Scientist: The target is an HTH arsR-type domain-containing protein, possibly just one domain of it: MIFAALGDETRLRLVAILCGGGALSISQLTLGTAISRQAVTKHLRVLAQAGLVRDAKLGRERLWAFEPARLVEARRSLEVISQQWDHALGQLQAFVES

The starting design is a 69-residue minibinder: SKMRKLLRKMQRKNRALKYYMNKIFDILDNGGTAEELTEAVEMHEKINSELSEDLVEMKKLIAEYLKSQ

The two are predicted to dock like this:
């Protein structure tokens, strides 16, 4: 699971905020944490280098967002697991009831 | 029967697995705390592991049943 591999509480917190909040500025992200703006920036660069987030300049602001492909991958992974169990249990129920 | 009891147990766990999957989706959509995300992921992994073990046990029960036919 990609969230278990992050290994740092602050980076996990930033990911959680970005997954729900869309594109956010450094100021918005800093309000959601207990650390300095400089430290938030450092963590975001680490996440960007790992491909988990990206940034874009919108006018005078730099906005950060969770990488959409990674979000889609995480959701699909969980959906596949759920589909596999639904299928297996359906087969077992049919067997037990036959 | 042992198979019916185990199947009902697995079905309850599958419902719990979906609950935590949906909790993770909610955090992905709306945000949350690191603690909330960690708990949901850990619970999902735990239940998935338990279901895998239950499936192994179920396969043994099915094999025993088929042998006794």
């Amino acid at each position: 699971m990609i969230f278990a591999a992050l290994g740092d509480e602050t980076r996990l917190r930033l990911v959680a905020i970005l997954c729900g909040g869309g594109a956010l500025s450094i100021s918005q992200l800093t309000l959601g944490t207990a650390i300095s703006r400089q430290a938030v920036t450092k963590h975001l660069r680490v996440l960007a280098q790992a491909g988990l987030v990206r940034d874009a300049k919108l006018g005078r602001e730099r906005l950060w967002a969770f990488e959409p492909a990674r979000l889609v991958e995480a959701r699909r992974s969980l959906e596949v697991i759920s589909q596999q169990w639904d299928h297996a249990l359906g087969q077992l129920q049919a067997f037990v009831e036959s | 029967s042992k198979m019916r009891k185990l199947l009902r147990k697995m079905q309850r766990k599958n419902r719990a697995l979906k609950y935590y999957m949906n909790k993770i989706f909610d955090i992905l959509d709306n945000g949350g705390t690191a603690e909330e995300l960690t708990e949901a992921v850990e619970m999902h992994e735990k239940i998935n592991s338990e279901l895998s073990e239950d499936l192994v046990e179920m396969k043994k029960l099915i094999a025993e049943y088929l042998k006794s036919q």

Where does it sit?

Colleague: Its two helices lie along a mostly helical surface. Target residues F3, L78, W85, L89, L92 and F95 form a hydrophobic strip, bordered by R75, E79, D86 and Q93. Every structure and effect here is computed, with nothing measured in a lab.

Scientist: Consider M21K with V41R. Binder M21, in helix 1, touches target L78 and S82, and V41, in helix 2, touches target F3. Does the pair raise, lower or preserve binding?

Colleague: It raises predicted binding and becomes the running best. K21 still lies against target L78 and adds a salt bridge to E79, while R41 stays on F3. Lysine plausibly suits this border, offering carbons to the leucine and a charge to the glutamate, but this design cannot separate the mutations.

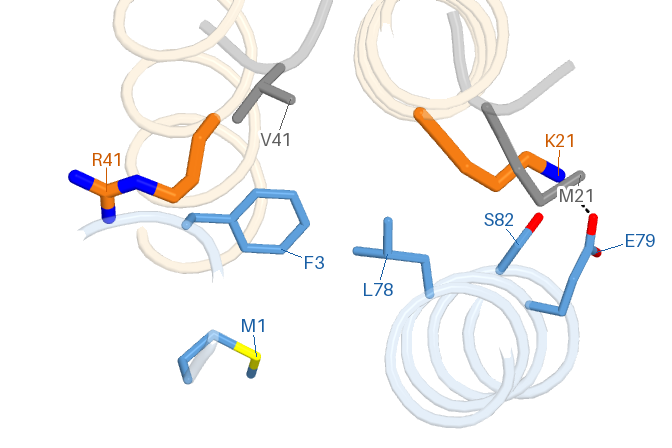
M21K and V41R, old side chains gray and new ones orange, with target F3, L78, E79 and S82 in blue. Dashes in these pictures mark polar contacts in a single prediction; some don't hold up in repeat predictions, and the text doesn't count them.

Scientist: Binder Q11 hydrogen-bonds to target Q93, and L28 contacts target L71. Would a Q11T, L28A variant lose grip?

Colleague: Yes, its modelled grip loosens. T11 only grazes target L89, and A28 has no stable partner. Both shorter side chains seem to fall out of reach, and either could be responsible.

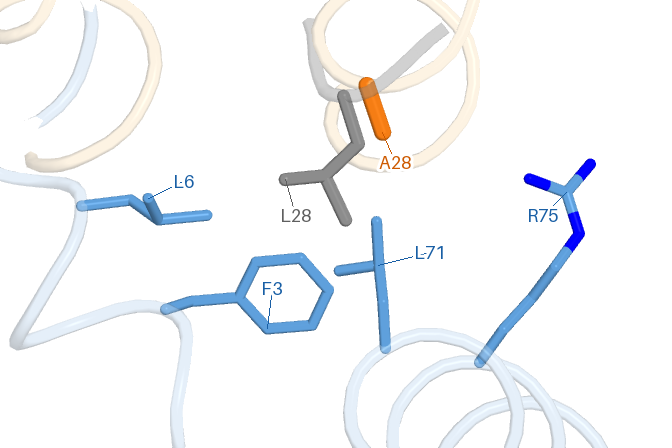
L28A beside target F3, L6, L71 and R75.

Scientist: Binder I24 rests on target F3 and L78. So if I introduce I24M, does binding go down?

Colleague: No, it is predicted to hold steady. Methionine covers the same residues, apparently an even hydrophobic trade. The running best keeps I24.

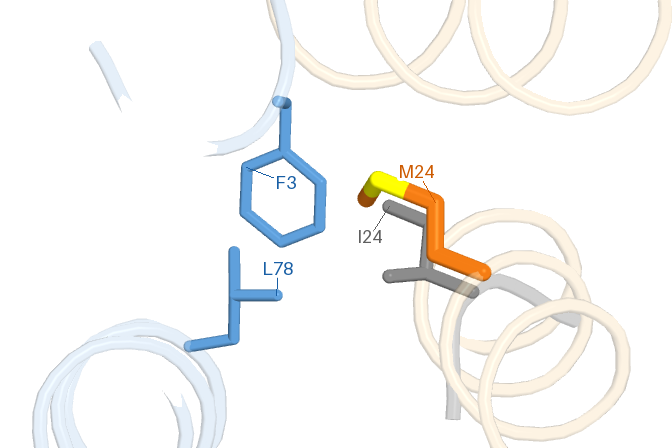
I24M with target F3 and L78.

Scientist: Binder E35, in helix 2, just brushes target E9. Does E35K make the binder stickier?

Colleague: Yes, stickier in the prediction, and K35 is carried forward. It makes a backbone hydrogen bond to target E9. Such a bond doesn't require lysine, so the benefit may come from replacing a negative charge near an acidic residue.

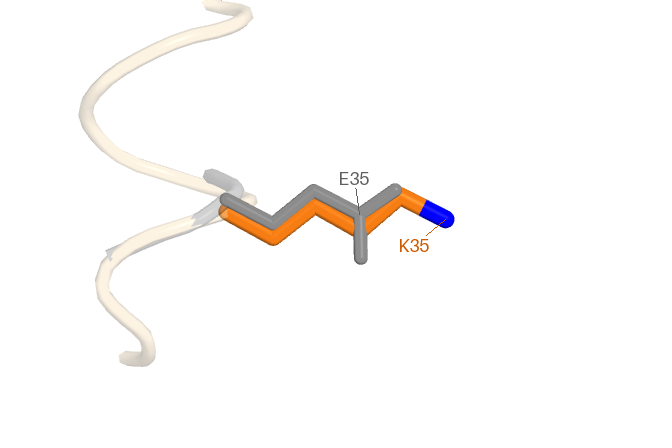
E35K, with no target residue close enough to be drawn.

Scientist: Binder S52 grazes target W85. Is S52Y likely to make the binder stickier?

Colleague: No, predicted binding is about unchanged, so S52 stays. Tyrosine does lean on the tryptophan, but binder L17, L51 and L55 already cover that ring, perhaps leaving little to gain.

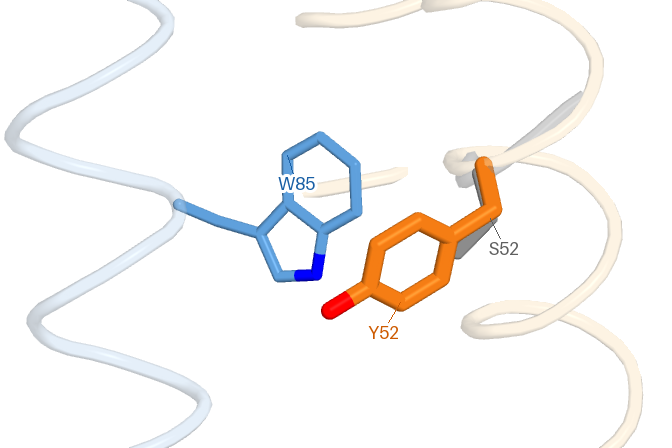
S52Y next to target W85.

Scientist: Binder D29 forms a salt bridge with target R75. Does D29E reduce affinity?

Colleague: Yes, computed affinity decreases. The bridge survives, but binder I24 loses target L78, F25 loses target E79, and K35 loses its backbone bond. New contacts from binder K18 to target S82 and from F25 to target A74 don't compensate. The longer side chain may shift the helix to keep its bridge.

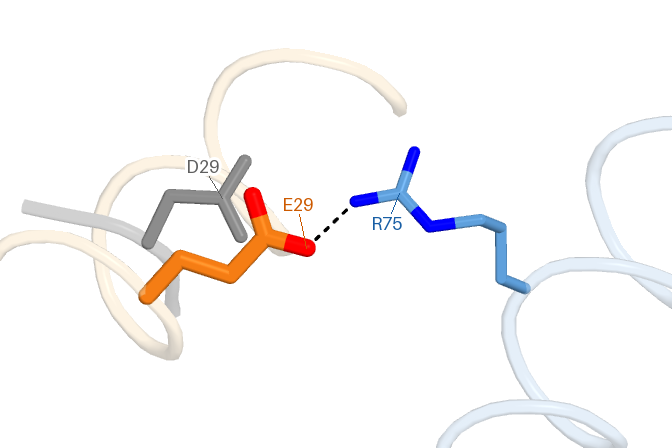
D29E with target R75.

Scientist: Consider R41V, which restores the binder's original residue where arginine meets target F3. Does it raise, lower or preserve binding?

Colleague: It preserves predicted binding, and the running best keeps R41. Valine also meets F3, and binder K35's backbone bond disappears without evident cost. This suggests that M21K supplied the earlier gain.

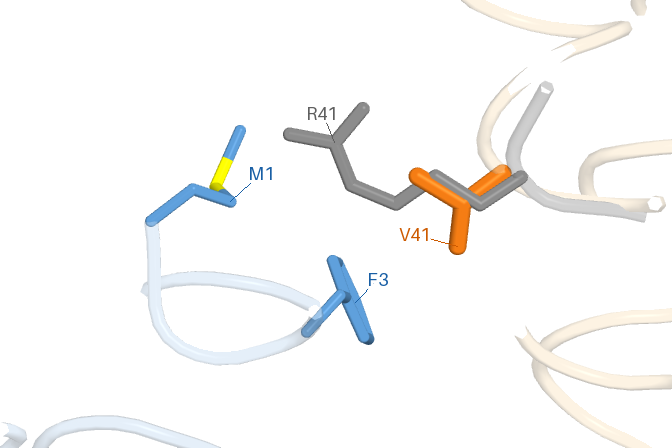
R41V near target M1 and F3.

Scientist: Binder N14 hydrogen-bonds to target D86 and touches L89. Would N14Y lose grip?

Colleague: No, its expected grip stays about the same, and N14 remains. Tyrosine spreads over target S82, W85, D86 and L89 and hydrogen-bonds to the S82 backbone. However, D86 loses both the asparagine's bond and its salt bridge with binder K18, which may cancel the extra packing.

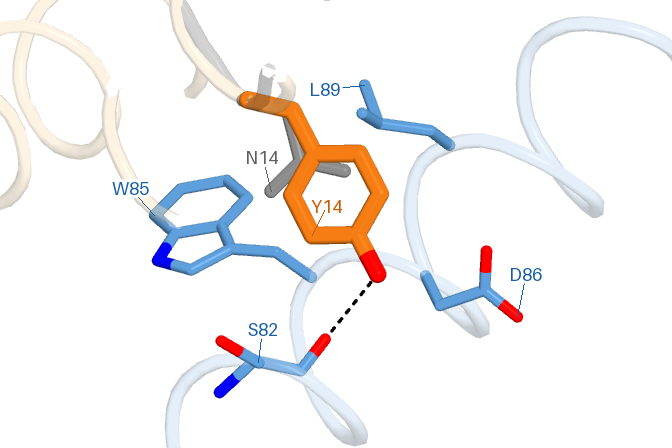
N14Y among target S82, W85, D86 and L89.

Scientist: Binder L51 lies against target W85, and I62 against target F95. If I introduce L51R and I62V, does binding go down?

Colleague: Yes, predicted binding drops. Both positions keep their partners, but binder M3, M10 and L17 lose target F95, L92 and W85, respectively. A charge in the hydrophobic strip or a smaller side chain at 62 could disturb how the helices sit together.

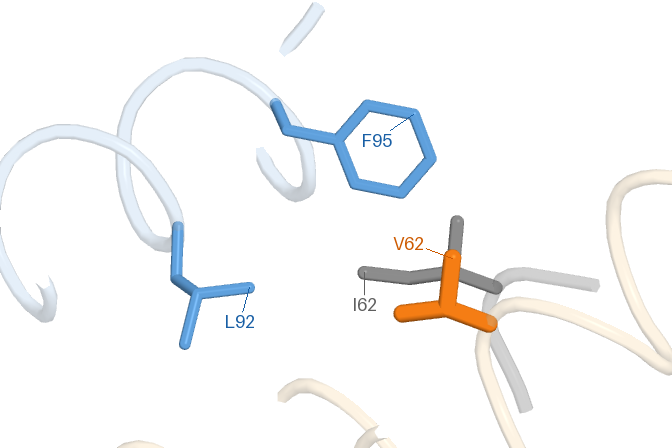
I62V beside target L92 and F95.

Scientist: Back to binder Q11 and its hydrogen bond with target Q93. Does Q11K make the binder stickier?

Colleague: No, it is modelled as about equally sticky, so Q11 stays. Lysine bonds to Q93 too, presumably because it also offers a donor on a long side chain.

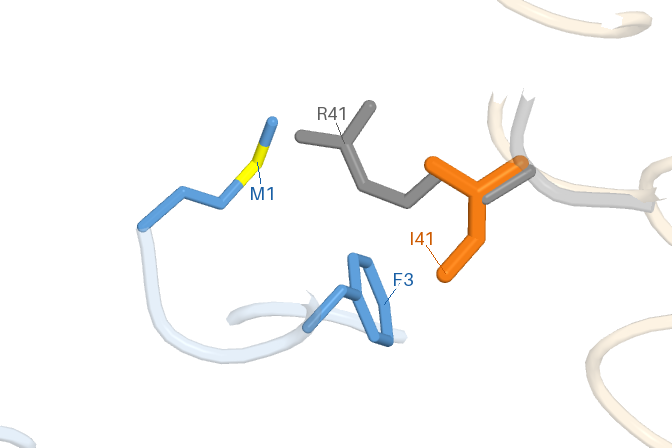
Q11K with target L89 and Q93.

Scientist: Binder R4 rests against target V96. Is R4E likely to be stickier?

Colleague: No, the prediction is essentially unchanged, and R4 is kept. Glutamate touches V96 as well, suggesting that charge matters little here.

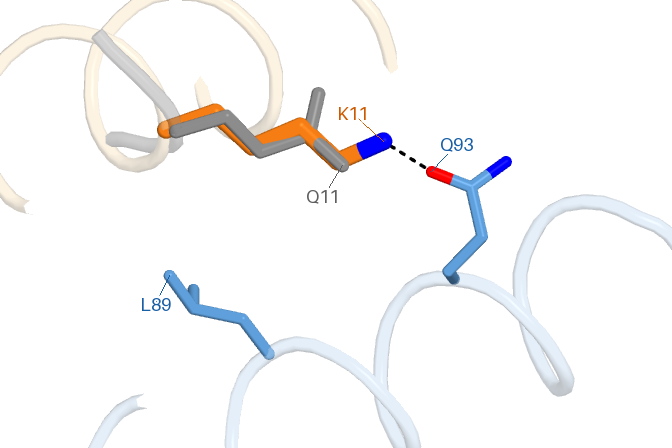
R4E next to target V96.

Scientist: Binder K21 touches target L78 and pairs with E79, while L55 contacts target W85. Does K21R with L55I reduce affinity?

Colleague: No, computed affinity seems steady, and neither is adopted. R21 keeps target L78 and trades the salt bridge for a hydrogen bond to S82, possibly an even exchange. I55 stays on W85, although binder L66 loses target F95.

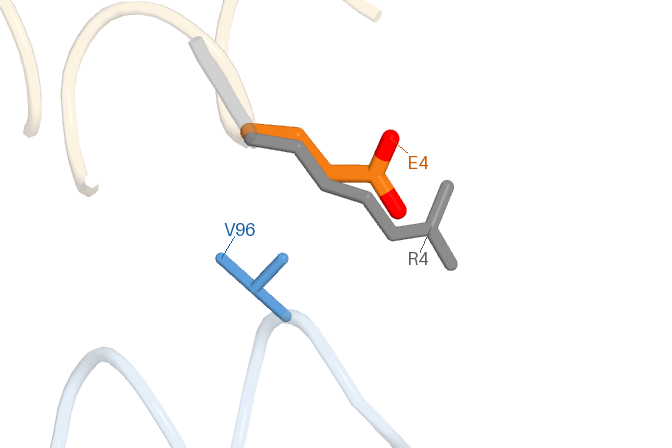
K21R with target L78, E79 and S82.

Scientist: Consider K21R with Q11D, changing the binder's partners for target E79 and Q93. Does that raise, lower or preserve binding?

Colleague: It preserves predicted binding, leaving the running best as it is. R21 again bonds to target S82, while D11 only skims L89 and Q93. The Q93 bond looks dispensable, which points toward L28A as the cause of the earlier loss with Q11T, without proving it.

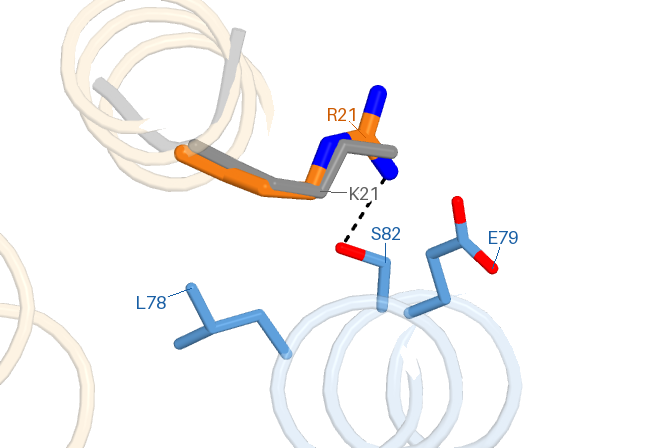
K21R near target L78, E79 and S82.

Scientist: Binder M3 contacts target F95, and F25 lies across target R75, L78 and E79. Would an M3I, F25P variant lose grip?

Colleague: Yes, its modelled grip loosens. I3 scarcely reaches target V96, P25 only grazes R75, and binder L37 loses target F3, though K21 picks up target S82. Proline removes a broad ring and tends to disrupt helices, making it the likelier cause, but M3I may contribute.

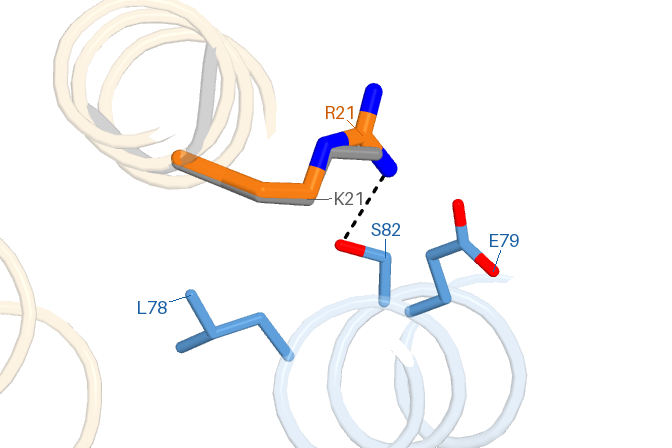
F25P beside target R75, L78 and E79.

Scientist: Binder E45, in helix 2, has no lasting contact with the target. If I introduce E45V, does binding go down?

Colleague: No, predicted binding goes up, and V45 joins the running best. Valine has no stable target partner either, so the contacts don't explain the gain.

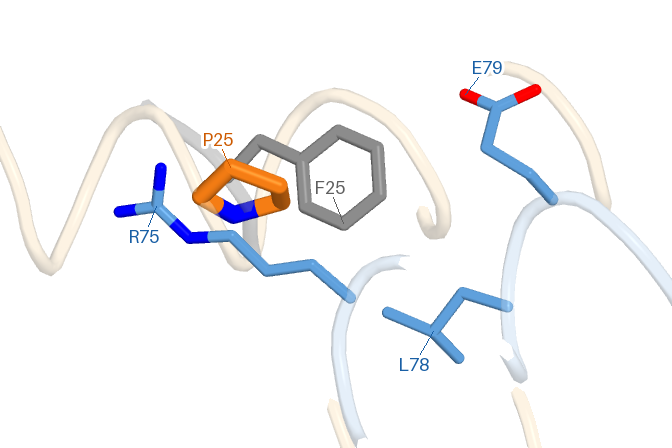
E45V with target M1.

Scientist: Binder T38 lightly brushes target G7. Does T38N make the binder stickier?

Colleague: No, less sticky in the prediction, even though asparagine settles against G7 and hydrogen-bonds to its backbone. Those contacts don't account for the loss. Perhaps taking the amide out of water costs more than the bond returns.

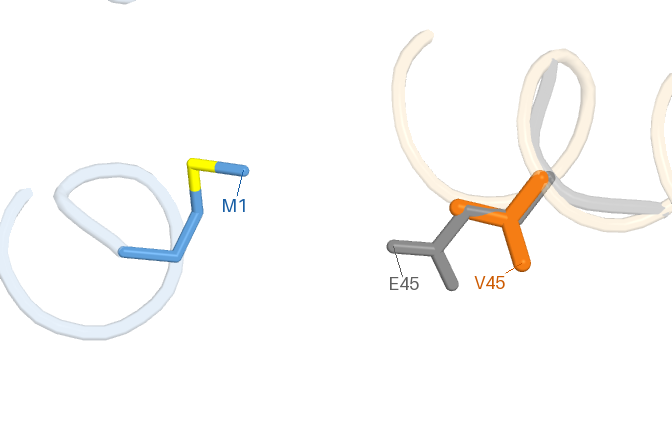
T38N near target F3 and G7.

Scientist: Binder R4 now touches target V96 and bonds to its backbone, and F25 still spans target R75, L78 and E79. Is R4A with F25L likely to be stickier?

Colleague: No, expected binding is about the same, and neither is kept. A4 hardly reaches V96, while L25 retains R75 and L78. A helix-friendly hydrophobic residue may be enough at 25.

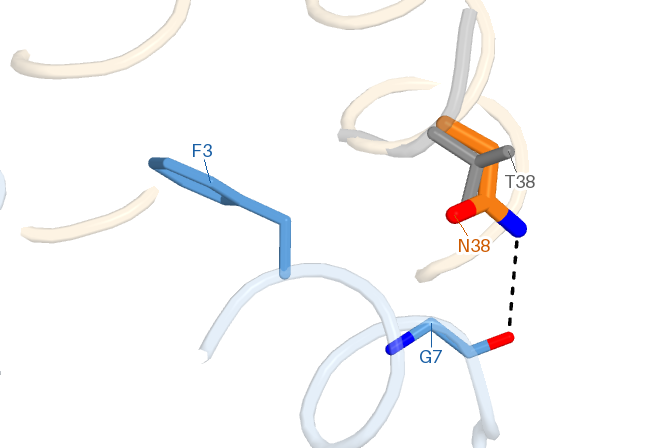
F25L with target R75, L78 and E79.

Scientist: Binder R41 still sits on target F3. Does R41H reduce affinity?

Colleague: No, computed affinity seems steady, and R41 stays. Histidine also contacts F3, so arginine's charge appears unnecessary.

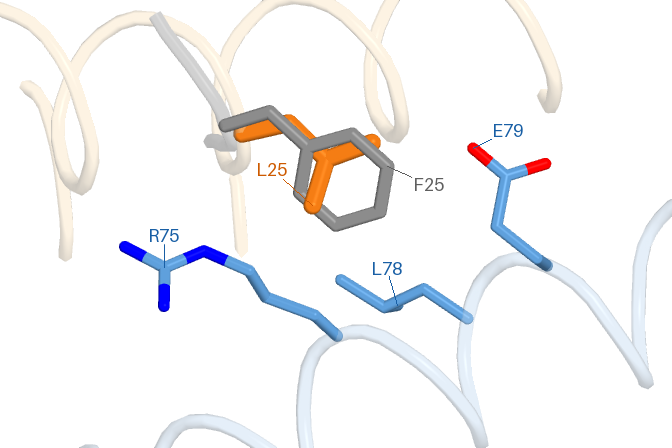
R41H near target M1, F3 and L78.

Scientist: Consider R41I, made earlier, between the L51R, I62V design and Q11K, when binder R41 likewise rests on target F3. Does it raise, lower or preserve binding?

Colleague: It lowers predicted binding against the running best of that stage. Isoleucine meets F3, but binder L37 loses that ring and K35 loses its backbone bond. Valine also loses the bond without cost, so isoleucine's larger branched shape displacing L37 is the likelier reason.

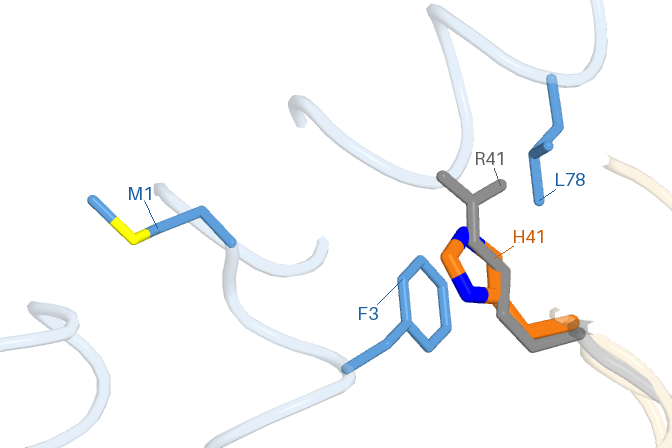
A mutation at binder position 41, with target M1 and F3.

Scientist: Which design is best overall?

Colleague: The one carrying M21K, E35K, V41R and E45V. It is predicted to bind far better than the start, with a confidently modelled interface: SKMRKLLRKMQRKNRALKYYKNKIFDILDNGGTAKELTEAREMHVKINSELSEDLVEMKKLIAEYLKSQ

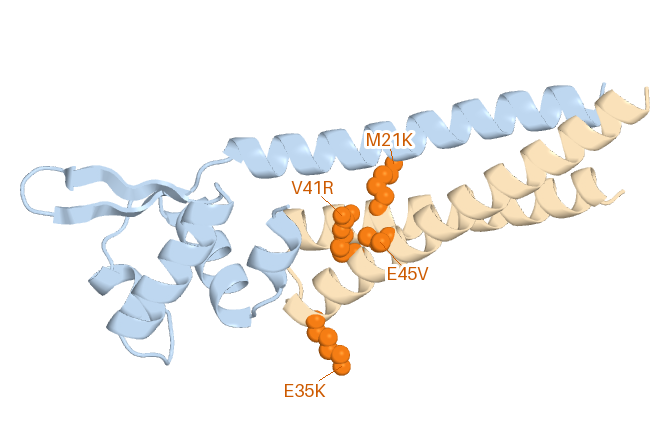
The final complex, target pale blue and binder pale orange, with side chains that differ from the start as orange spheres.

Scientist: So what does this target want from a binder?

Colleague: The predictions favor continuous hydrophobic cover: binder I24, F25, L28 and L37 around target F3, L71 and L78; binder L17, L51 and L55 on target W85; and binder M3, L7, M10, M58 and I62 along target L89, L92 and F95. At the borders they favor a long positive side chain at 21 near target E79, aspartate at 29 facing target R75, and lysine at 35 near target E9. Valine is preferred to glutamate at 45 for unclear reasons.

Binder positions 4 and 11 look tolerant, and 41 accepts arginine, valine or histidine. The predictions disfavor isoleucine at 41, glutamate at 29 and asparagine at 38. Less certainly, since these come in pairs, they disfavor shrinking interface hydrophobics, putting charge at 51 and placing proline within a helix. An added contact alone is no promise of better predicted binding.